# Edits to a helical minibinder against a Pvc16 N-terminal domain

A histidine, able both to hydrogen bond and to pack against nonpolar groups, stands out among the leucines and prolines of this binding site. The target is a Pvc16 N-terminal domain-containing protein from Actinomycetes, and the binder has 75 residues. All structures and effects on binding come from a computational model, and none is measured.

Target sequence: MIHEIDEALRRILRGGALPEGTGEVVFEAPTRDWAARRNTPTLNAYLYDIREDVARRERGSYAERDANGVVLRRRQPPRWFRLSYLLTAWTSRPEDEHRLLSGVLACLLPHEMLPQEHVPRALDAYKVALPITVAVPPAESRSLADIWSALGGELKPSLDVVITTPFPVTPVYPVAPPVTEGVITVRGRDGVPDDAKPRLMRTPQEGGSR

Starting binder: GLAALMRRLRRLMRRAARVHRRLDRPGGHKNPALIQEYIDVMYQVWSASDAVRAEARRLRALGYTDEEVEAIANQ

Computed backbone of the complex, before any changes:
């Protein structure tokens, strides 16, 4: 999922903020060593924080149905996460970096939601839009200083971009068949139903020793 | 000096925050003049940030420790 959001962001920035045929979009920690190796105009979108958006949490389950409305499976609601990216621009001159960042603002600020053509197909079942928030003012500049300190770099002009996405991390489970799940003998290999020990449906541990 | 540059950066960041709150109101993201106002203030923030970085580098080149540079910046 995260890599699909990264690729969506790459497509948007490539098409909206970089001139055709020049520069690159990457997703790396902007350490001193990484920075020293830059030799082409680069927009770097470093994912520095992932937090659950607990306010979006839902309860219950969804019925997944076939074309006739028959319930095939029940699915848990997704949990929502905020992905925080630190966007930086790397060129040979600081004024060119500011122009790239200005281009990022110009192409992202008109959008409240990730454009639908860029939403990962894995999310089609949820039929949701993904909020995108650009240049959230730092509530505390210490947070940016901490990020740059941990990276071993100096504070550099940057933009904060937050994409809020569902993660389909909850298990899908099948709807139980209408027949009773009585003592249907669990087979290793042999089918001797009359004398088979019930394998409890209640399942023992495979190696549940600690 | 570094303290004055940091005070300017903080003032610009507060101004940027005010403009950003206007962008977050309904219809703000469809207002080209407001978008341009935010781009302009952020350009000033980035320029001020560069000035802070340059002065901090100068002090470190003179032998100031990271802790000393931070203390000066927070005066």
């Amino acid at each position: 999922m995260i890599h699909e959001i990264d690729e969506a962001l790459r497509r948007i920035l490539r098409g909206g903020a970089l001139p055709e045929g020049t520069g690159e979009v990457v997703f790396e920690a902007p350490t001193r060593d990484w920075a020293a190796r830059r030799n082409t105009p680069t927009l770097n979108a470093y994912l520095y924080d992932i937090r659950e958006d607990v306010a979006r949490r839902e309860r219950g389950s969804y019925a997944e149905r076939d074309a006739n409305g028959v319930v095939l499976r029940r699915r848990q609601p997704p949990r929502w996460f905020r992905l925080s990216y630190l966007l930086t621009a790397w060129t040979s001159r600081p004024e060119d970096e500011h122009r790239l960042l200005s281009g990022v603002l110009a192409c992202l600020l008109p959008h409240e939601m990730l454009p639908q053509e860029h939403v990962p197909r894995a999310l089609d079942a949820y039929k949701v839009a993904l909020p995108i928030t650009v240049a959230v003012p730092p509530a505390e500049s210490r947070s940016l200083a901490d990020i740059w300190s941990a990276l071993g770099g100096e504070l550099k002009p940057s933009l904060d971009v937050v994409i809020t996405t569902p993660f389909p991390v909850t298990p899908v489970y099948p709807v139980a068949p209408p027949v009773t799940e009585g003592v249907i003998t669990v087979r290793g290999r042999d089918g001797v139903p009359d004398d088979a020990k019930p394998r409890l449906m209640r399942t023992p541990q495979e190696g549940g020793s600690r | 000096g570094l303290a004055a540059l940091m005070r300017r950066l903080r003032r610009l960041m507060r101004r940027a925050a005010r403009v950003h709150r206007r962008l977050d109101r309904p219809g703000g993201h469809k207002n080209p003049a407001l978008i341009q106002e935010y781009i302009d203030v952020m350009y000033q923030v980035w320029s001020a940030s560069d000035a802070v970085r340059a002065e901090a580098r100068r002090l470190r080149a003179l032998g100031y420790t990271d802790e000393e540079v931070e203390a000066i910046a927070n005066q």

The binder's second helix lays I35, Y38, I39, M42, Y43 and W46 along the target helix bearing H98, L105 and L109. Further on, binder D50, R53, R57 and R60 meet the target loop around E154 to P157. Binder H20 and L23 in the first helix, and H29 in the following loop, complete the interface. Each step edits the current lead, which is initially this design.

## 1. R53Q

With R53Q in the second helix, predicted binding is greatly reduced. Binder R53 hydrogen bonds to the backbone of target L155 and lies against K156, despite their shared positive charge. Glutamine removes that repulsion but is shorter, and may cover the loop less well. The model cannot place the variant reliably, so its contacts are unknown.

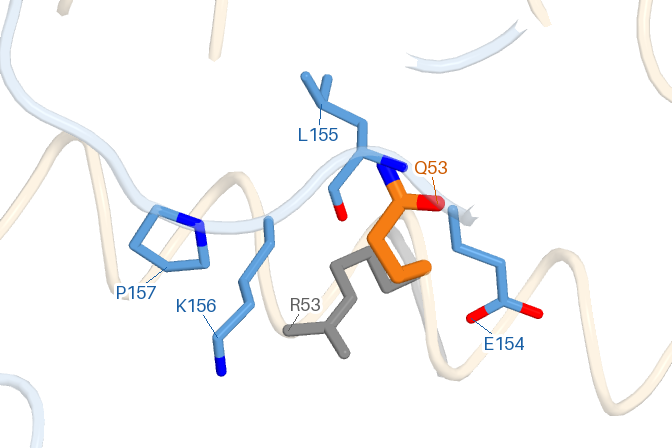
R53Q, overlaid on the earlier pose near target E154 to P157, with the old side chain gray, the new one orange and target residues blue. Dashes in these pictures mark polar contacts in a single prediction; only those that persist from model to model count as bonds in the text.

## 2. H29Y

The loop edit H29Y is disfavored by the calculation. Histidine hydrogen bonds to the backbone of target L109 and rests against P110 and E112. Tyrosine touches L109 and E112 without that bond, and binder I35 loses target L109. New contacts from binder S49 and V52 to target P157 and L155 apparently do not compensate.

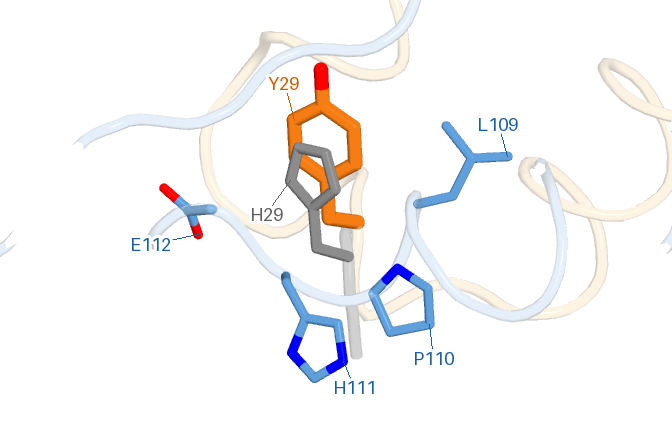
H29Y beside target L109, P110, H111 and E112.

## 3. M42R and S49V

Combining M42R and S49V in the second helix is predicted to be highly damaging. Binder M42 lies against target L105, while S49 only grazes target L155 to P157. The variant has no dependable pose. Placing a charge against leucine is a plausible cause, but the effects of the two edits cannot be separated.

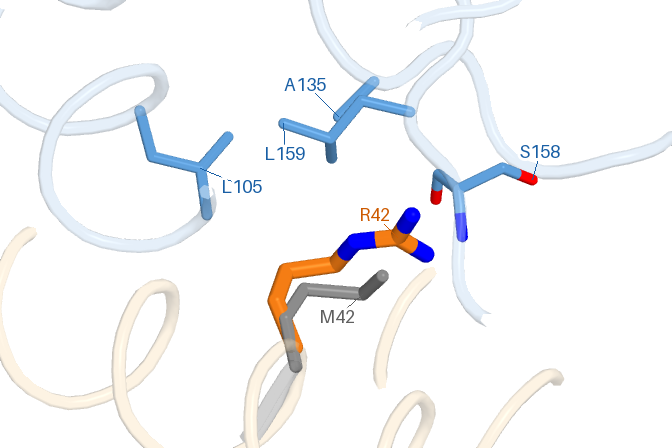
M42R, overlaid on the earlier pose, with target L105, A135, S158 and L159.

## 4. D50P and R53S

With D50P and R53S in the second helix, predicted binding is essentially unchanged, and the current lead is kept. Proline gives up aspartate's hydrogen bond to target H98 and its packing against P157. Serine keeps the bond to the target L155 backbone, shedding both the contact with K156 and the like charge, and binder S49 now reaches L155. These gains and losses may offset each other.

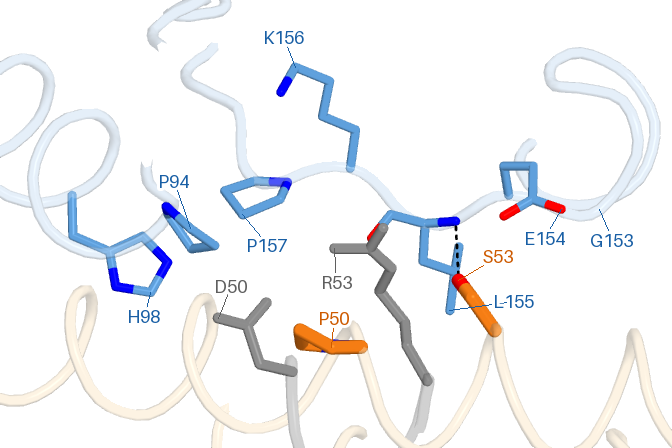
D50P and R53S with target P94, H98 and G153 to P157.

## 5. W46H and R53S

The variant carrying W46H and R53S is expected to be a much weaker binder. Binder W46 sits among target H98, L101, S102, L105, P157 and L159 and hydrogen bonds to the S158 backbone. No reliable pose emerges after the edits. Since R53S is tolerated alongside D50P, suspicion falls on the smaller, more polar histidine, although this step does not isolate it.

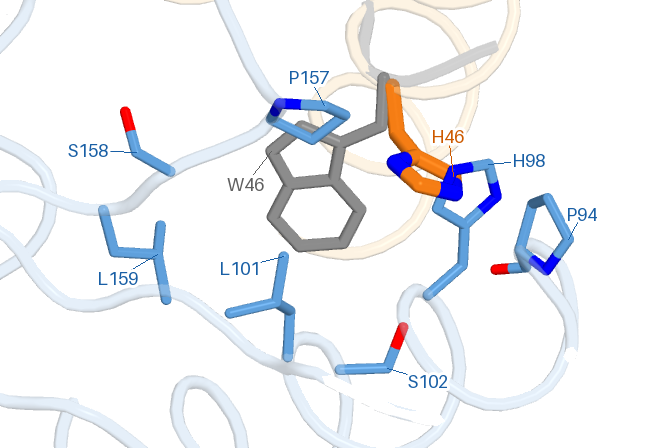
W46H, overlaid on the earlier pose, with target residues including H98, L101, S102 and P157 to L159.

## 6. M13F and Y43H

M13F in the first helix and Y43H in the second are together predicted to be tolerated, with no clear gain, and neither is retained. Methionine only brushes target P138 and S141, whereas phenylalanine settles against P137 and L144. Meanwhile, histidine loses most of tyrosine's contact with target H98, and binder L23 leaves target L109. Packing seems to be traded between regions.

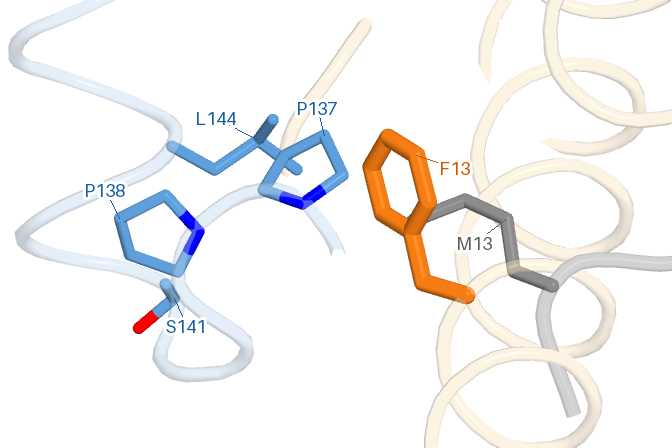
M13F near target P137, P138, S141 and L144.

## 7. I35D

I35D, early in the second helix, is strongly disfavored by the calculation. Isoleucine covers target L109 and P110, and the aspartate variant cannot be placed with confidence. A carboxylate here would probably have to shed water against nonpolar side chains that offer it no hydrogen bond in return.

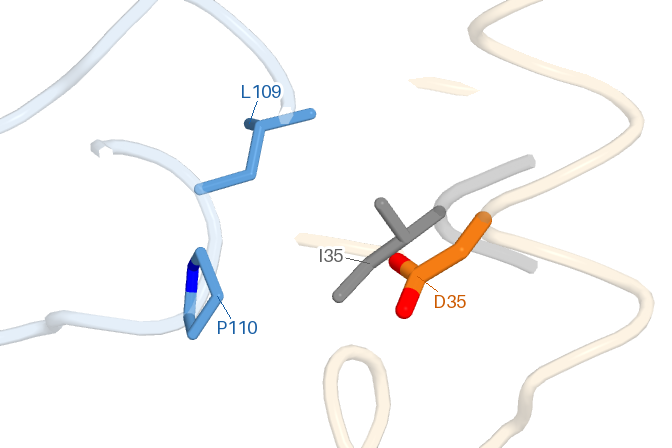
I35D, overlaid on the earlier pose, beside target L109 and P110.

## 8. W46Y

With W46Y alone, predicted binding is sharply reduced. Tryptophan bridges the target's H98 helix and its P157 to L159 segment, while the tyrosine variant finds no convincing pose. An aromatic ring is evidently not enough. The site probably suits both the breadth of the indole and the position of its NH, which can bond to the target S158 backbone.

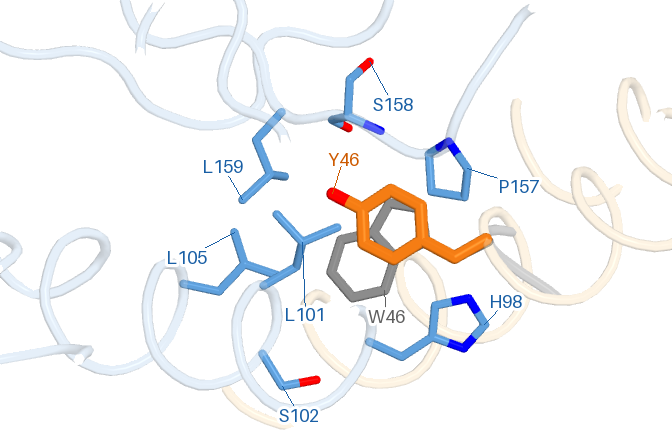
W46Y, overlaid on the earlier pose, among target H98, L101, S102, L105 and P157 to L159.

## 9. S49L and R53Q

Combining S49L and R53Q in the second helix is predicted to be advantageous, and this variant becomes the current lead. Where serine hardly reaches the target, leucine contacts L151, K156 and P157. Binder Q53 keeps the hydrogen bond to the target L155 backbone, adds one to the L151 backbone and rests against L151.

Because R53Q alone is strongly disfavored in step 1, leucine makes the difference between those variants. It may hold the target loop where glutamine can bond to it. Whether glutamine is preferable to arginine once leucine is present remains untested.

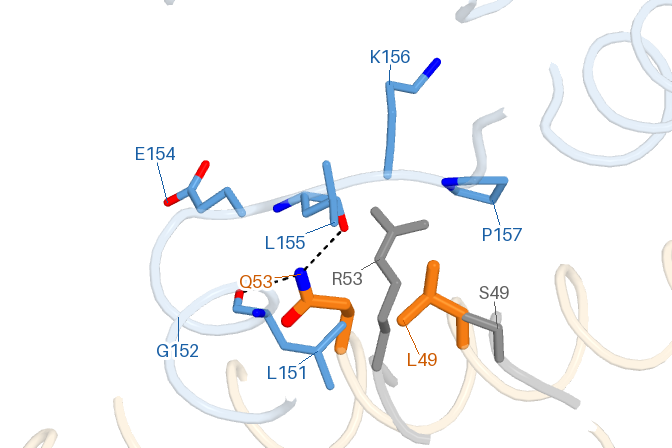
S49L and R53Q with target L151, G152 and E154 to P157.

## 10. Y38S

Y38S, in the second helix, is predicted to be severely damaging. In the current lead, the tyrosine spans target L105, L109 and V136. Serine makes no lasting contact, and the binder adopts a different pose, suggesting that the ring helps set its position on this nonpolar patch.

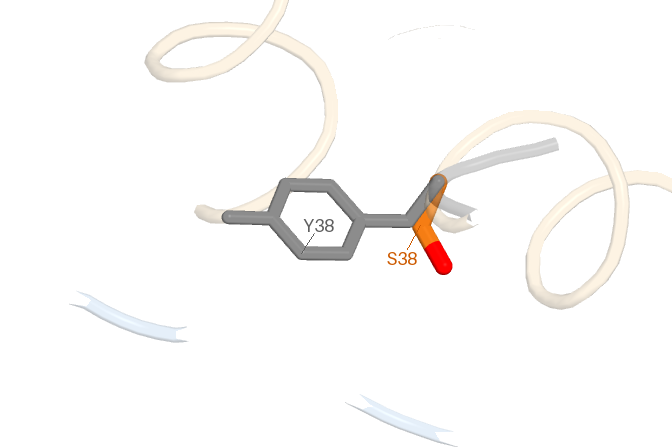
Y38S, with the old binder overlaid on the new pose and no target residue near enough to draw.

## 11. A16Q

The first-helix variant A16Q is expected to be a far weaker binder. Alanine lightly touches target V136, and glutamine only skims A135 and V136. The losses appear elsewhere: binder I39 leaves target S102 and A106, and binder W46 leaves target H98. The longer side chain may nudge the binder enough to loosen its second helix.

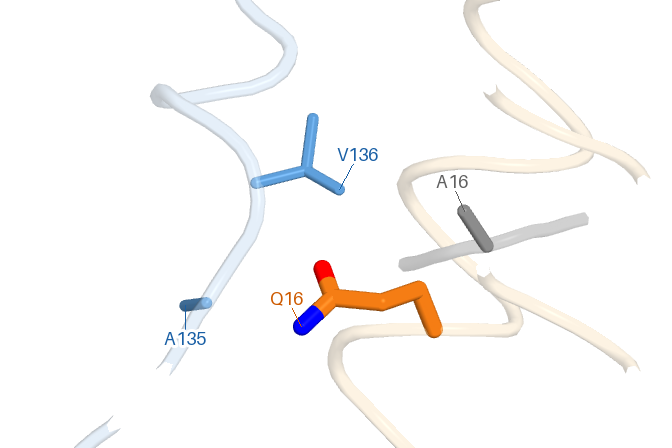
A16Q beside target A135 and V136.

## 12. D50H

D50H is heavily disfavored by the calculation. Histidine contacts target P94, H98 and P157, and binder H20 gains packing against target V134, but aspartate's hydrogen bond to H98 disappears. Added contact seems a poor substitute for that polar pairing in the current lead. The bond is also lost in the tolerated pair of step 4, so ring bulk or the neighboring residues probably matter too.

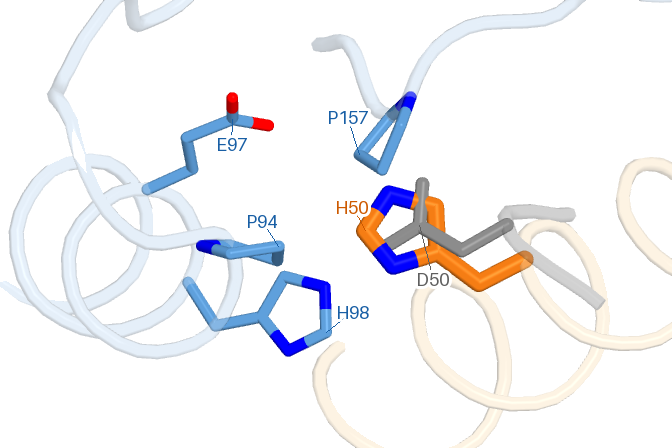
D50H with target P94, E97, H98 and P157.

## 13. L2M and Y38N

With L2M in the first helix and Y38N in the second, predicted binding is greatly reduced. The binder takes another pose, in which M2 lacks leucine's contact with target W148. Binder N38 bonds to the backbone of target I50 instead of covering L105, L109 and V136. The resemblance to Y38S points to loss of the ring, though L2M may contribute.

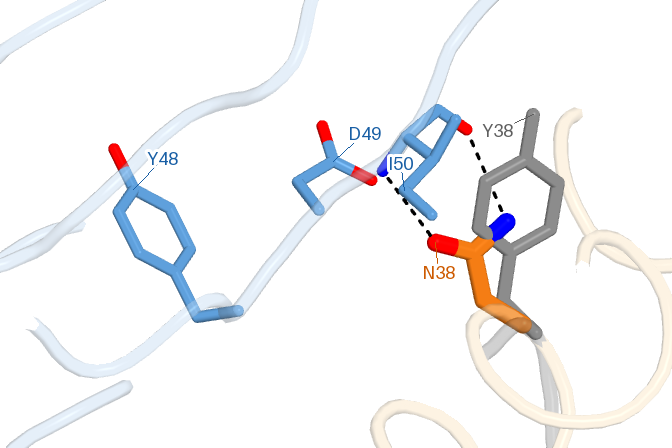
Y38N near target Y48, D49 and I50, with the old binder overlaid on the new pose.

## 14. D50I and N74Y

D50I, together with N74Y in the third helix, is expected to give a weaker binder. Isoleucine keeps the contact with target P157 but cannot hydrogen bond to H98. Binder position 74 has no consistent target contact with either residue. Position 50 is thus the likelier cause, in keeping with D50H, but it is not isolated here.

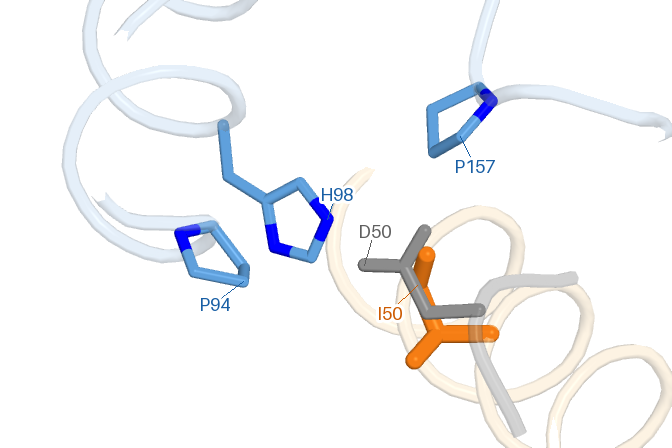
D50I with target P94, H98 and P157.

## 15. Y43L

With Y43L in the second helix, predicted binding is improved, and the edit joins the current lead. Leucine lies against target H98 as tyrosine does, and binder M42 gains contact with target V136. A compact, helix-friendly side chain may let the binder seat better, although the contacts at position 43 do not themselves explain the gain.

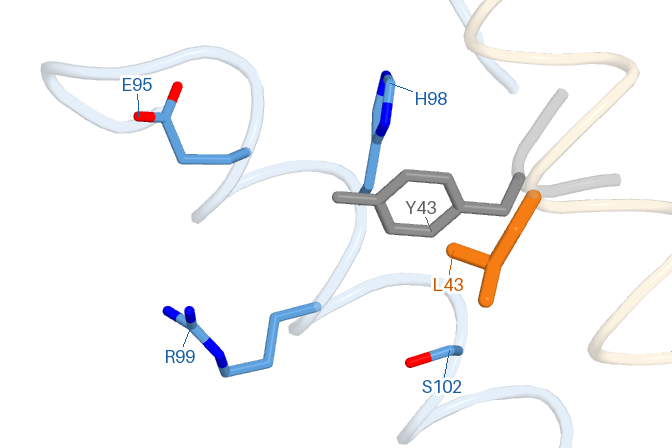
Y43L near target E95, H98, R99 and S102.

## 16. I35V

I35V leaves predicted binding about unchanged and is not carried forward. Valine keeps target L109 but loses P110. Elsewhere, binder L23 loses target L109, while binder Y38 gains a hydrogen bond to the target V136 backbone. Set beside I35D, this suggests that nonpolar character matters more here than exact size.

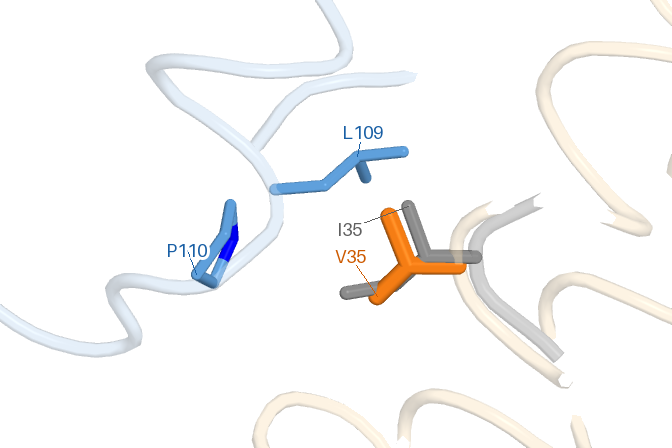
I35V beside target L109 and P110.

## 17. Q53F and R60Y

The second-helix pair Q53F and R60Y is predicted to be very damaging. In the current lead, Q53 now rests against target E154 and L155, and binder R60 has no persistent partner. Phenylalanine instead meets target I147 and L151, and tyrosine grazes W148. The pose shifts, separating binder L23, L43 and L49 from target L109, H98 and L155, respectively. The new rings may draw the binder toward a neighboring nonpolar surface, but neither is tested alone.

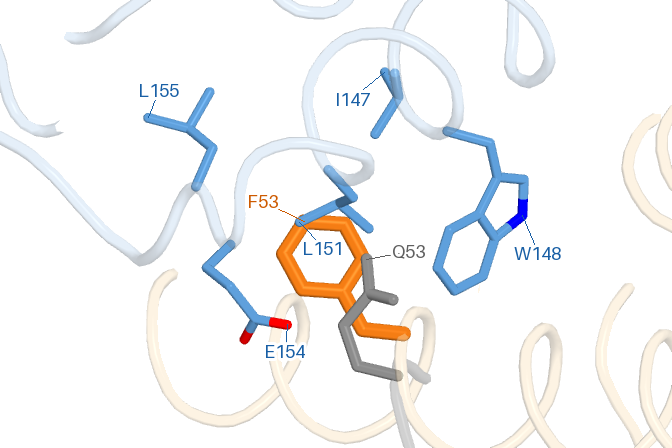
Q53F with target I147, W148, L151, E154 and L155.

## The resulting design and what the target favors

The best design comes from step 15 and carries Y43L, S49L and R53Q. It is expected to be a much stronger binder than the starting design, and its interface is modelled with confidence.

Final binder: GLAALMRRLRRLMRRAARVHRRLDRPGGHKNPALIQEYIDVMLQVWSALDAVQAEARRLRALGYTDEEVEAIANQ

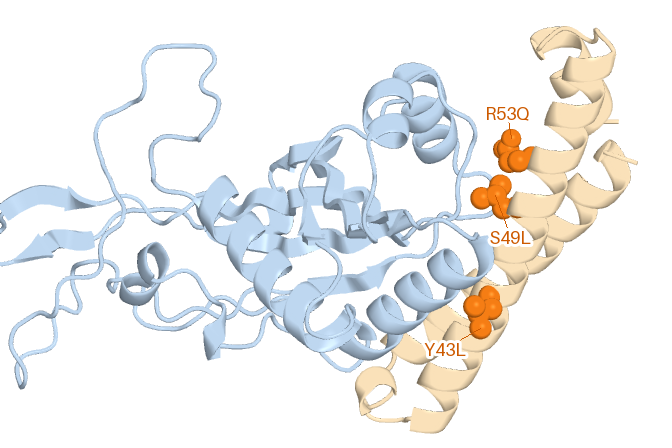
The whole final complex, with the target pale blue, the binder pale orange and the side chains changed from the start as orange spheres.

The predictions favor a nonpolar face on the binder's second helix, built around tryptophan at 46 between target H98 and P157, and tyrosine at 38 over target L105, L109 and V136. Around these they favor aliphatic side chains: isoleucine or valine at 35, leucine at 43 against target H98, leucine at 49 against target L155 to P157, and probably a nonpolar residue such as methionine at 42.

At the edges, the predictions favor polar residues with specific partners, namely binder H29 for the target L109 backbone and, in the later designs, binder D50 for target H98. Glutamine at binder position 53 is favored together with L49 but not alone, and position 16 appears best kept small. The calculations argue against putting charge on the nonpolar face, shrinking the rings at 38 or 46, and adding bulk that gains local contact at the cost of a hydrogen bond or the seating of the helix.